# Antibody substitutions against an AlpA family regulator

The starting design is an antibody Fv whose heavy-chain loops supply most of its contacts with the target, an AlpA family transcriptional regulator from Acinetobacter. All structures and binding changes here come from computation, not experiment.

Target: MISNTAFDIVVNGIVLKPLRLKKKEVCDYLEFSVEQLRKVSMNDESFPRPIKTGSTRQSGVYYDFNEITVWKEKNYGK

Starting design: VH: QVQLVQSGAEVKKPGSSVKVSCKASGGAIRFHFFGWVRQAPGQGLEWMGVINQIQDIRDYPQRFQGRVTITADESTATAYMELRSLRSDDTAVYYCARIRMMFSSGLIFAYWGQGTLVTVSS VL: DIQMTQSPSSLSASVGDRVTITCRASDMIGTRLNWYQHKPGEAPKLLIYSASTLHTGVPSRFSGSGSGTDFTLTINNLQPEDFATYYCQQVYSRPISFGGGTKVEIK

In silico complex, binder last:
């Protein structure tokens, strides 16, 4: 079950802080090309949805690190 | 596949320091945990610490506190382990590892470097 | 700190044997336990994580079981390449710690 808030996550007694990732940072973290990220975003309904910081088309778009990490562990090794 | 290539063997005198490098291929290192493990002759594996740059984490076992520093350089995709005030019982093979982090499973030392022999002799 | 005790410290076995190695934690660690194979002159190799999950590419003759404090690595149909030292590792709490190892030798 994914936490729906930006709580600290504890792994091995180590506290992880919440982070917001830009699209390129998600690619770097998952070791995806931009095209791989696009395909996964379109084809996998379980892939985390990006967060907009405002209501305009020019607003910044971010992904939640914890949500990406949960997705990664369910899908890593494919 | 991630590959980790470590620096070559070193011979050091007691009281000096050593800095072992671990170059990672295949991606940005700042999002991942990197760990260091050593094995002295005739001994088991011994954890020396971990780093995660984006989380600003450096964690070492108490007995290495003050003697070990683990760092990383994003521009060269290289992690480092420096051990100071070397003693003869620091003679060991030093391994780096890139760690899979899973919230459900913890830290998994999945990718390993080839090892670096450090010999400390007077 | 959590101490990990492996037994036996060494064993002799023949190709085709079933080998069982145990690992005991000094406190509850859930399933936060990994197993590694280590051969002289080589890097350690991940076999199993989360007590029982087989790492990609590891032969199915390896299996792990256990939770809490008591864990087992089993090698069925031992092969020549399986003669090595095996280590458990807890990843539940700081500091991370390894068991003392179990050396599997040719009989």
């Amino acid at each position: 079950m994914i936490s729906n808030t930006a709580f600290d996550i504890v792994v091995n007694g180590i506290v992880l802080k919440p982070l917001r990732l830009k699209k390129k940072e998600v690619c770097d973290y998952l070791e995806f090309s931009v095209e791989q990220l696009r395909k996964v975003s379109m084809n996998d309904e379980s892939f985390p949805r990006p967060i907009k910081t405002g209501s305009t088309r020019q607003s910044g778009v971010y992904y939640d690190f914890n949500e990406i990490t949960v997705w990664k562990e369910k899908n890593y090794g494919k | 596949q991630v590959q980790l290539v470590q620096s070559g063997a070193e011979v050091k005198k007691p009281g000096s320091s050593v800095k072992v490098s671990c170059k990672a291929s295949g991606g940005a290192i700042r999002f991942h945990f990197f760990g260091w493990v050593r094995q002295a002759p005739g001994q088991g594996l011994e954890w020396m610490g971990v780093i995660n740059q984006i989380q600003d984490i450096r964690d070492y076992p108490q007995r290495f506190q003050g003697r070990v520093t683990i760092t990383a350089d994003e521009s060269t995709a290289t992690a480092y382990m420096e051990l100071r005030s070397l003693r003869s019982d620091d003679t060991a093979v030093y391994y780096c590892a890139r760690i899979r982090m899973m919230f459900s499973s913890g830290l998994i030392f999945a990718y390993w470097g080839q090892g670096t022999l450090v010999t400390v002799s007077s | 700190d959590i101490q990990m005790t492996q037994s036996p410290s060494s064993l002799s076995a023949s190709v085709g044997d079933r080998v069982t190695i145990t690992c005991r934690a000094s406190d509850m660690i859930g399933t936060r336990l990994n197993w590694y194979q280590h051969k002289p002159g080589e890097a350690p190799k991940l076999l199993i994580y989360s007590a029982s999950t087989l790492h990609t590419g590891v032969p199915s003759r390896f299996s792990g079981s256990g939770s809490g404090t008591d864990f087992t690595l089993t090698i069925n149909n031992l092969q020549p390449e399986d003669f090595a030292t095996y280590y458990c590792q807890q990843v539940y709490s700081r500091p991370i710690s390894f068991g003392g190892g179990t050396k599997v030798e040719i009989k």

H: and L: mark the antibody's heavy and light chains, each numbered sequentially; unprefixed residues are the target's. CDR-H1 lies against the helix bearing Glu25 and Tyr29, and CDR-H2 against the Ile14–Leu16 strand. CDR-H3 reaches from Ile9 and Val11 to the helix bearing Glu73. Each variant is compared with the working design, the best so far.

## L:Arg94→Ser

Problem: L:Arg94, in CDR-L3, rests against Ile14. Going by predicted binding, would I regret ordering serine here?

Solution: Probably; binding appears to weaken. Serine only grazes Asn12 and seems too short to cover Ile14.

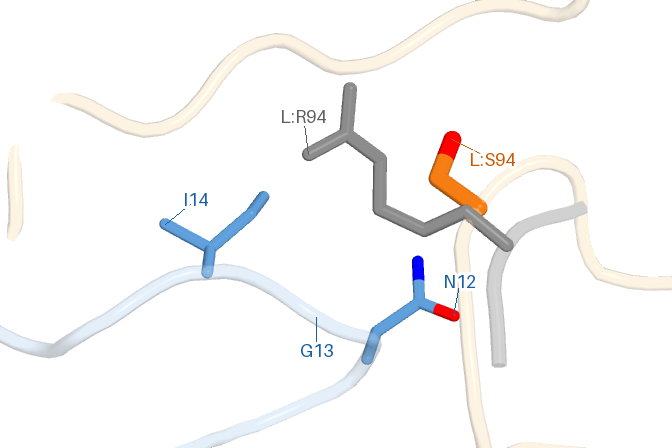
L:Arg94→Ser near target Asn12, Gly13 and Ile14, with the old side chain gray, the new orange and the target blue. These views use one predicted model apiece and draw its polar contacts as dashes; the discussion ignores those that don't recur across predictions.

## H:Ser104→Tyr

Problem: H:Ser104, in CDR-H3, hydrogen-bonds to Glu73 through backbone and side chain. Classify this substitution's predicted effect on binding: increased, decreased or unchanged.

Solution: Decreased. Tyrosine holds no stable contact, suggesting that a small hydroxyl side chain fits this carboxylate better.

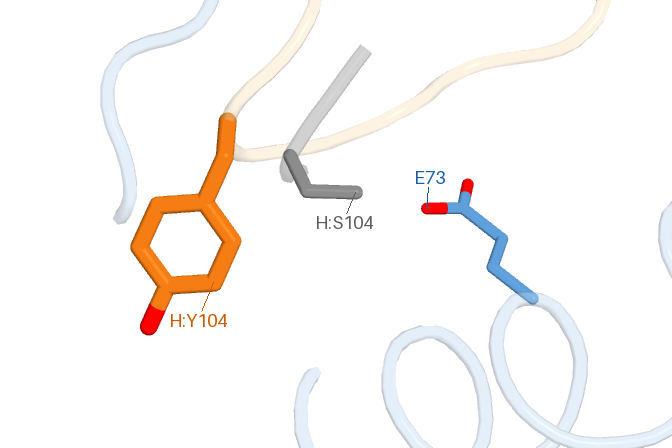
H:Ser104→Tyr beside target Glu73.

## H:Tyr111→Phe

Problem: H:Tyr111, ending CDR-H3, hydrogen-bonds to Tyr76. True or false: phenylalanine changes predicted binding very little.

Solution: True. The bond goes with the hydroxyl, so it probably contributes little. Tyrosine stays.

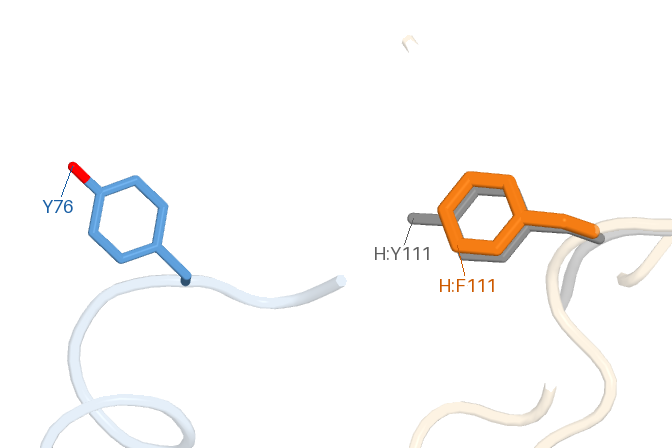
H:Tyr111→Phe beside target Tyr76.

## H:Ile57→Met, H:Met102→Thr, H:Gly106→Phe

Problem: H:Ile57 in CDR-H2 contacts Ile14; in CDR-H3, H:Met102 leans on Glu73 and H:Gly106 brushes Val11. Describe the change in predicted affinity.

Solution: It falls sharply. The variant has no reliable modelled placement, so contacts cannot identify the cause.

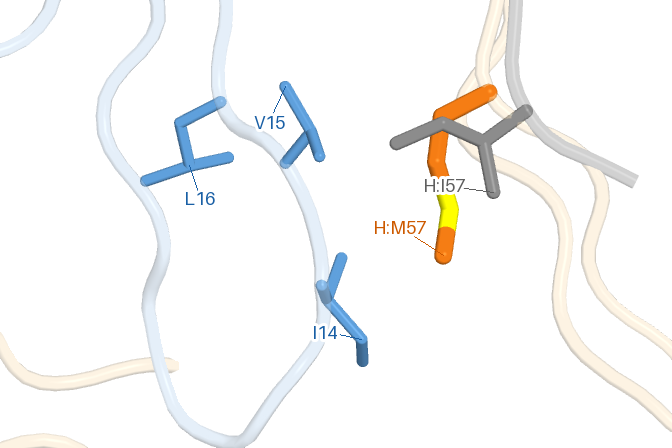
H:Ile57→Met near target Ile14, Val15 and Leu16.

## H:Gln55→Asn

Problem: H:Gln55, in CDR-H2, touches Leu16 and hydrogen-bonds to the Lys17 backbone. Would I regret ordering asparagine?

Solution: Yes; predicted binding gets much worse. Both contacts survive, although L:Arg94 leaves Ile14. The shorter amide may shift the antibody, but the contacts hardly explain so large a drop.

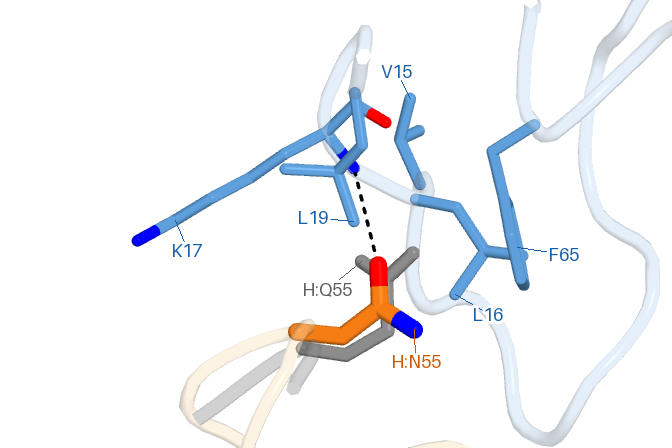
H:Gln55→Asn near target Leu16, Lys17 and Phe65.

## H:His32→Tyr, H:Met102→Leu, H:Phe103→Ile

Problem: H:His32 in CDR-H1 contacts Tyr29, and H:Met102 contacts Glu73. H:Phe103 covers Ile9, Thr69 and Val70, its backbone bonding to Glu73. Classify the predicted effect on binding.

Solution: Increased; this becomes the working design. H:Tyr32 hydrogen-bonds to Glu31, which loses its salt bridge with H:Arg98. H:Leu102 stays against Glu73, while H:Ile103 meets Ile9, Val70 and Glu73 and keeps the backbone bond. Branched aliphatic groups may suit this surface, but no substitution can be credited alone.

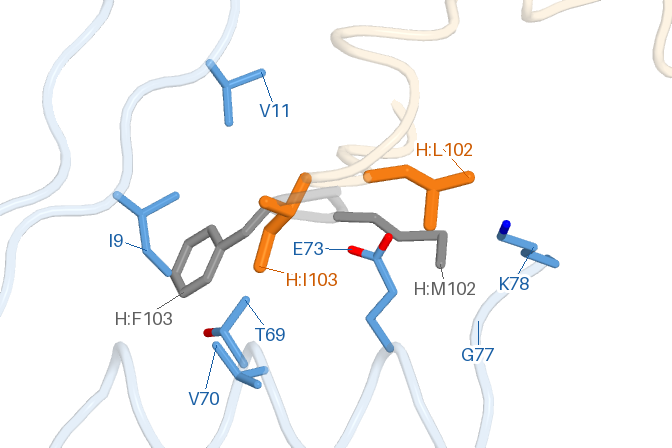
H:Phe103→Ile and H:Met102→Leu near target Ile9, Val70 and Glu73.

## H:Ile57→Asp, H:Leu102→Tyr, L:Tyr92→Thr

Problem: H:Ile57 touches Ile14, H:Leu102 touches Glu73, and the backbone of L:Tyr92 in CDR-L3 bonds to Asn12. True or false: predicted binding changes very little.

Solution: False; it deteriorates greatly. H:Asp57 loses Ile14, L:Thr92 loses the bond, and H:Tyr102 touches Glu73 and Gly77. Charge beside a hydrophobic strand is one plausible cause.

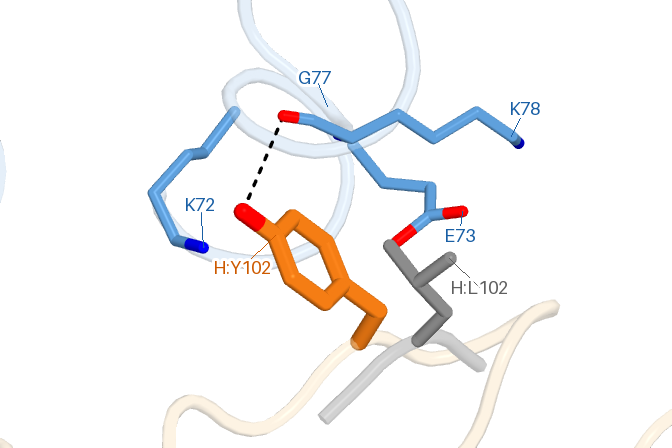
H:Leu102→Tyr near target Lys72, Glu73 and Gly77.

## L:Tyr92→Asn

Problem: L:Tyr92 hydrogen-bonds to Asn12 through its backbone. Describe the change in predicted affinity with asparagine.

Solution: It holds steady. The bond persists, presumably because it needs no aromatic ring. Tyrosine stays.

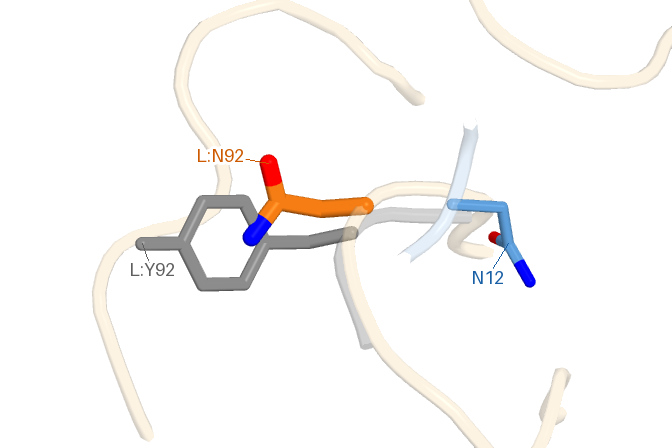
L:Tyr92→Asn beside target Asn12.

## H:Phe31→Tyr, H:Ser104→Leu, H:Leu107→Trp

Problem: H:Phe31 in CDR-H1 touches Leu21, Glu25, Asp28, Tyr29 and Phe65. H:Ser104 bonds to Glu73, and H:Leu107 in CDR-H3 covers Val11 and Asn12. Would I regret this order?

Solution: Probably; predicted binding gets worse. H:Tyr31 loses Leu21 and Phe65, H:Trp107 trades Val11 for Ile14, and H:Leu104 keeps only the backbone bond. Losing serine's hydroxyl may again matter, though it is not isolated here.

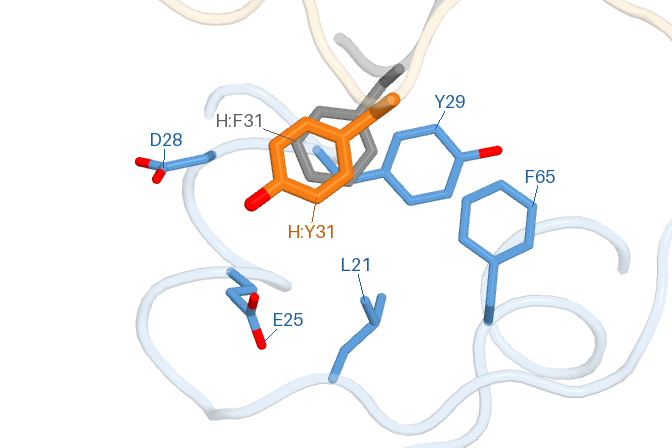
H:Phe31→Tyr near target Leu21, Tyr29 and Phe65.

## H:Ile54→Leu, H:Arg100→Leu, H:Leu107→Pro

Problem: H:Ile54 in CDR-H2 contacts Phe65, H:Arg100 in CDR-H3 bonds to the Lys78 backbone, and H:Leu107 covers Val11 and Asn12. Classify the predicted effect on binding.

Solution: Decreased. H:Leu54 adds Leu19, H:Leu100 swaps the hydrogen bond for contact with Tyr76, and H:Pro107 loses Val11. Either loss could outweigh the new packing.

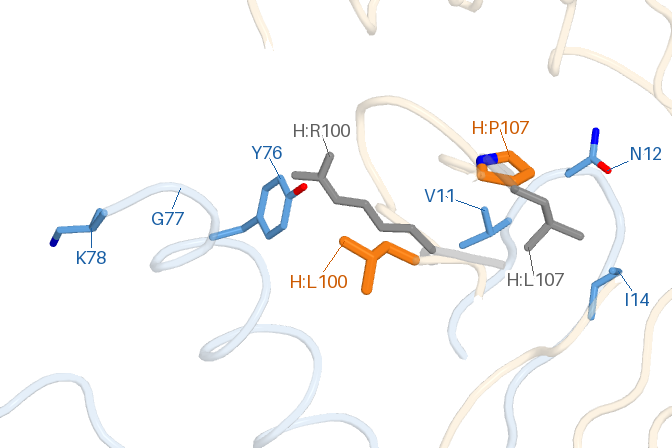
H:Leu107→Pro and H:Arg100→Leu with target Val11, Asn12, Tyr76 and Lys78.

## L:Val91→Ser

Problem: L:Val91, in CDR-L3, only skims Asn12. True or false: serine changes predicted binding very little.

Solution: False; it improves, giving a new working design. Serine also only skims Asn12, but the backbones of H:Leu107 and L:Arg94 now bond to that residue, while L:Tyr92 lets go. The smaller side chain may let both loops settle around Asn12.

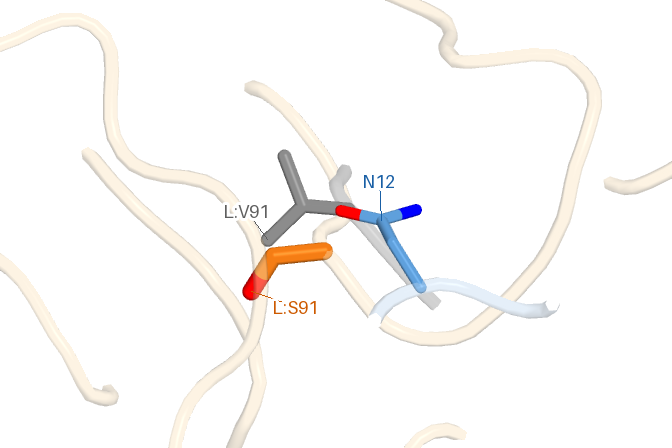
L:Val91→Ser beside target Asn12.

## H:Phe31→Leu, H:Leu102→Met, L:Ser91→Val

Problem: H:Phe31 spans Leu21, Glu25, Asp28, Tyr29 and Phe65; H:Leu102 touches Glu73 and Gly77; L:Ser91 skims Asn12. Describe the change in predicted affinity.

Solution: It falls steeply. H:Leu31 keeps only Asp28 and Tyr29, H:Met102 retains both neighbours, and H:Leu107 loses its bond to Asn12. Undoing the favorable L:Ser91 likely explains part of the drop.

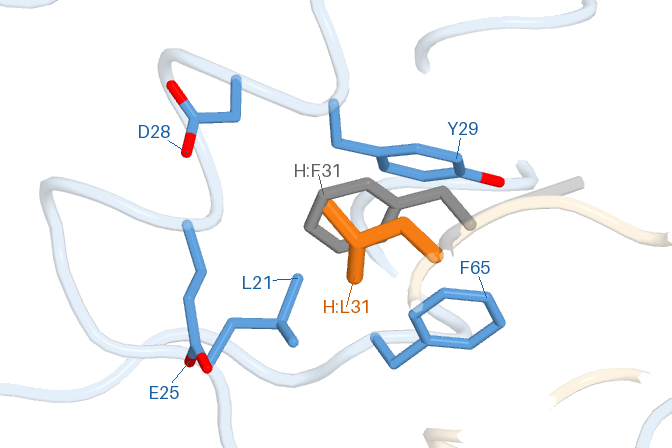
H:Phe31→Leu near target Leu21, Asp28 and Tyr29.

## H:Arg30→Asn, L:Gln90→Tyr, L:Arg94→Ser

Problem: H:Arg30 in CDR-H1 forms a salt bridge with Asp28. In CDR-L3, L:Gln90 brushes Asn12, while L:Arg94 bonds to the Asn12 backbone and touches Gly13. Would I regret this order?

Solution: Yes; predicted binding gets far worse. No dependable pose emerges, leaving the cause open, though asparagine cannot form a salt bridge and L:Ser94 already looked unfavorable alone.

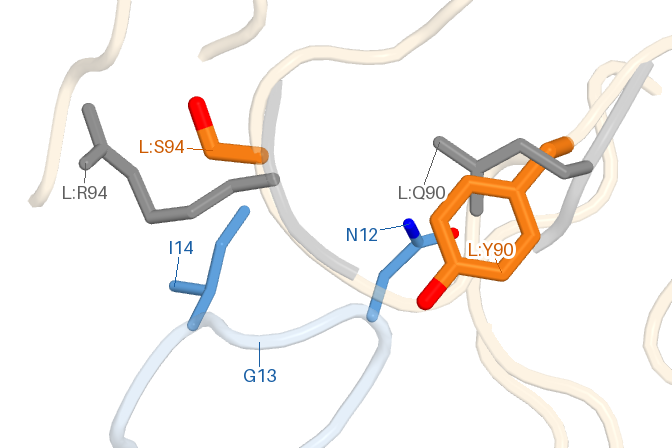
L:Arg94→Ser and L:Gln90→Tyr, overlaid on the earlier pose near target Asn12, Gly13 and Ile14.

## H:Phe31→Val

Problem: H:Phe31 reaches Leu21, Glu25, Asp28, Tyr29 and Phe65. Classify valine's predicted effect on binding.

Solution: Essentially unchanged, and phenylalanine stays. Valine keeps only Asp28 and Tyr29, but the loop may compensate: H:Ala28 meets Asp28, H:Arg30 switches to Glu25, and H:Tyr32 moves from Glu31 to the Asp28 backbone. The similar packing loss with H:Leu31 therefore need not explain that variant's decline.

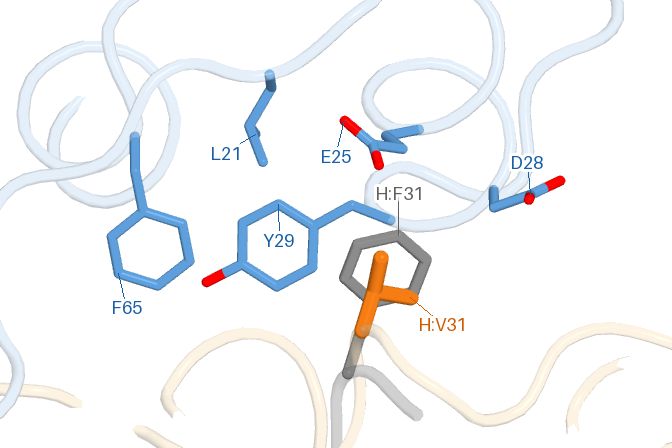
H:Phe31→Val near target Glu25, Asp28 and Tyr29.

## H:Asn52→Leu

Problem: H:Asn52, in CDR-H2, has no lasting target contact. True or false: leucine changes predicted binding very little.

Solution: False; it improves, and the substitution joins the working design. Leucine nestles against Leu16, probably burying hydrophobic surface that the polar amide left unused.

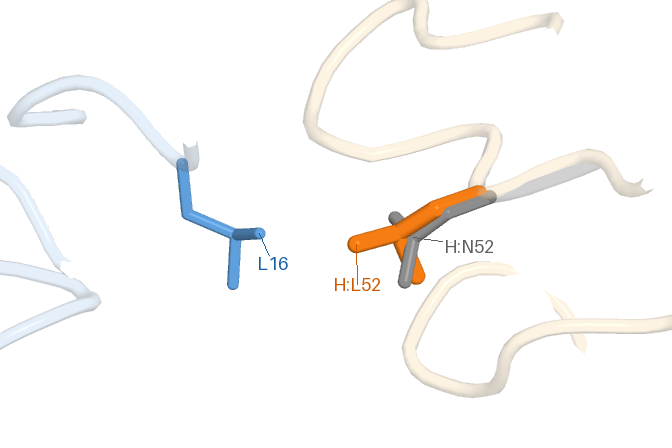
H:Asn52→Leu beside target Leu16.

## H:Gln55→Lys, L:Ser91→Asp, L:Tyr92→Arg

Problem: H:Gln55 touches Leu16 and Phe65 and bonds to the Lys17 backbone. L:Ser91 skims Asn12; L:Tyr92 skims Asn12 and Gly13. Describe the change in predicted affinity.

Solution: It falls sharply. H:Lys55 keeps the bond but loses Phe65, L:Asp91 gains a backbone bond to Asn12, and L:Arg92 grazes Asn12. Elsewhere, H:Ile103 and H:Ser104 loosen their hold on Glu73. The new charges may disturb the fit, though their shares are unknown.

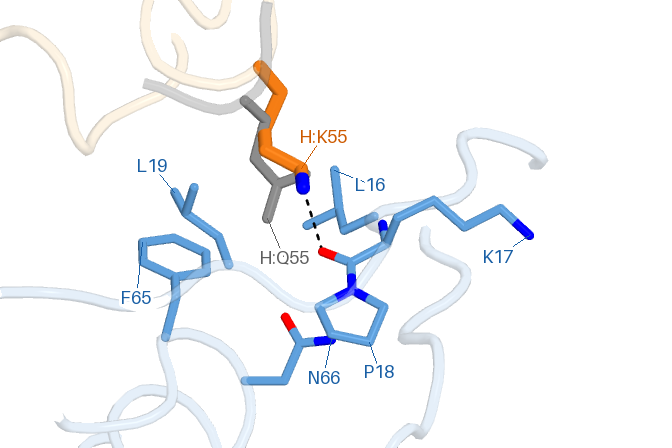
H:Gln55→Lys near target Leu16, Lys17, Leu19 and Phe65.

## The final design

The best design carries H:His32→Tyr, H:Asn52→Leu, H:Met102→Leu, H:Phe103→Ile and L:Val91→Ser. Its interface is confidently modelled, and its predicted binding far exceeds the starting design's.

Final design: VH: QVQLVQSGAEVKKPGSSVKVSCKASGGAIRFYFFGWVRQAPGQGLEWMGVILQIQDIRDYPQRFQGRVTITADESTATAYMELRSLRSDDTAVYYCARIRMLISSGLIFAYWGQGTLVTVSS VL: DIQMTQSPSSLSASVGDRVTITCRASDMIGTRLNWYQHKPGEAPKLLIYSASTLHTGVPSRFSGSGSGTDFTLTINNLQPEDFATYYCQQSYSRPISFGGGTKVEIK

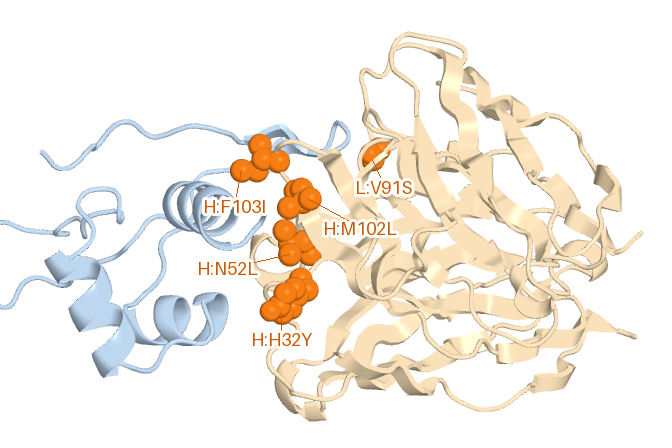
The final complex, with the target pale blue, the antibody pale orange and substituted side chains as orange spheres.

## What this target wants

The predictions favor hydrophobic cover for the target's strands: H:Leu52 on Leu16, H:Ile57 on Ile14 and Leu16, H:Met101 and H:Leu107 on Val11, and H:Ile103 on Ile9 and neighbouring Val70. Only H:Leu52 is isolated by a single substitution.

They also favor well-fitted polar groups: H:Gln55 at the Lys17 backbone, H:Ser104 at Glu73, and small L:Ser91 where backbones gather around Asn12. H:Arg30 and H:Tyr32 meet acidic Asp28 and Glu31, though their individual value is untested.

The models tolerate valine at H:31, phenylalanine at H:111 and asparagine at L:92. They argue against shortening H:Gln55, enlarging H:Ser104 and probably trimming L:Arg94. With evidence only from combined substitutions, they also discourage new charges at H:55, H:57 or L:91, and tryptophan or proline at H:107.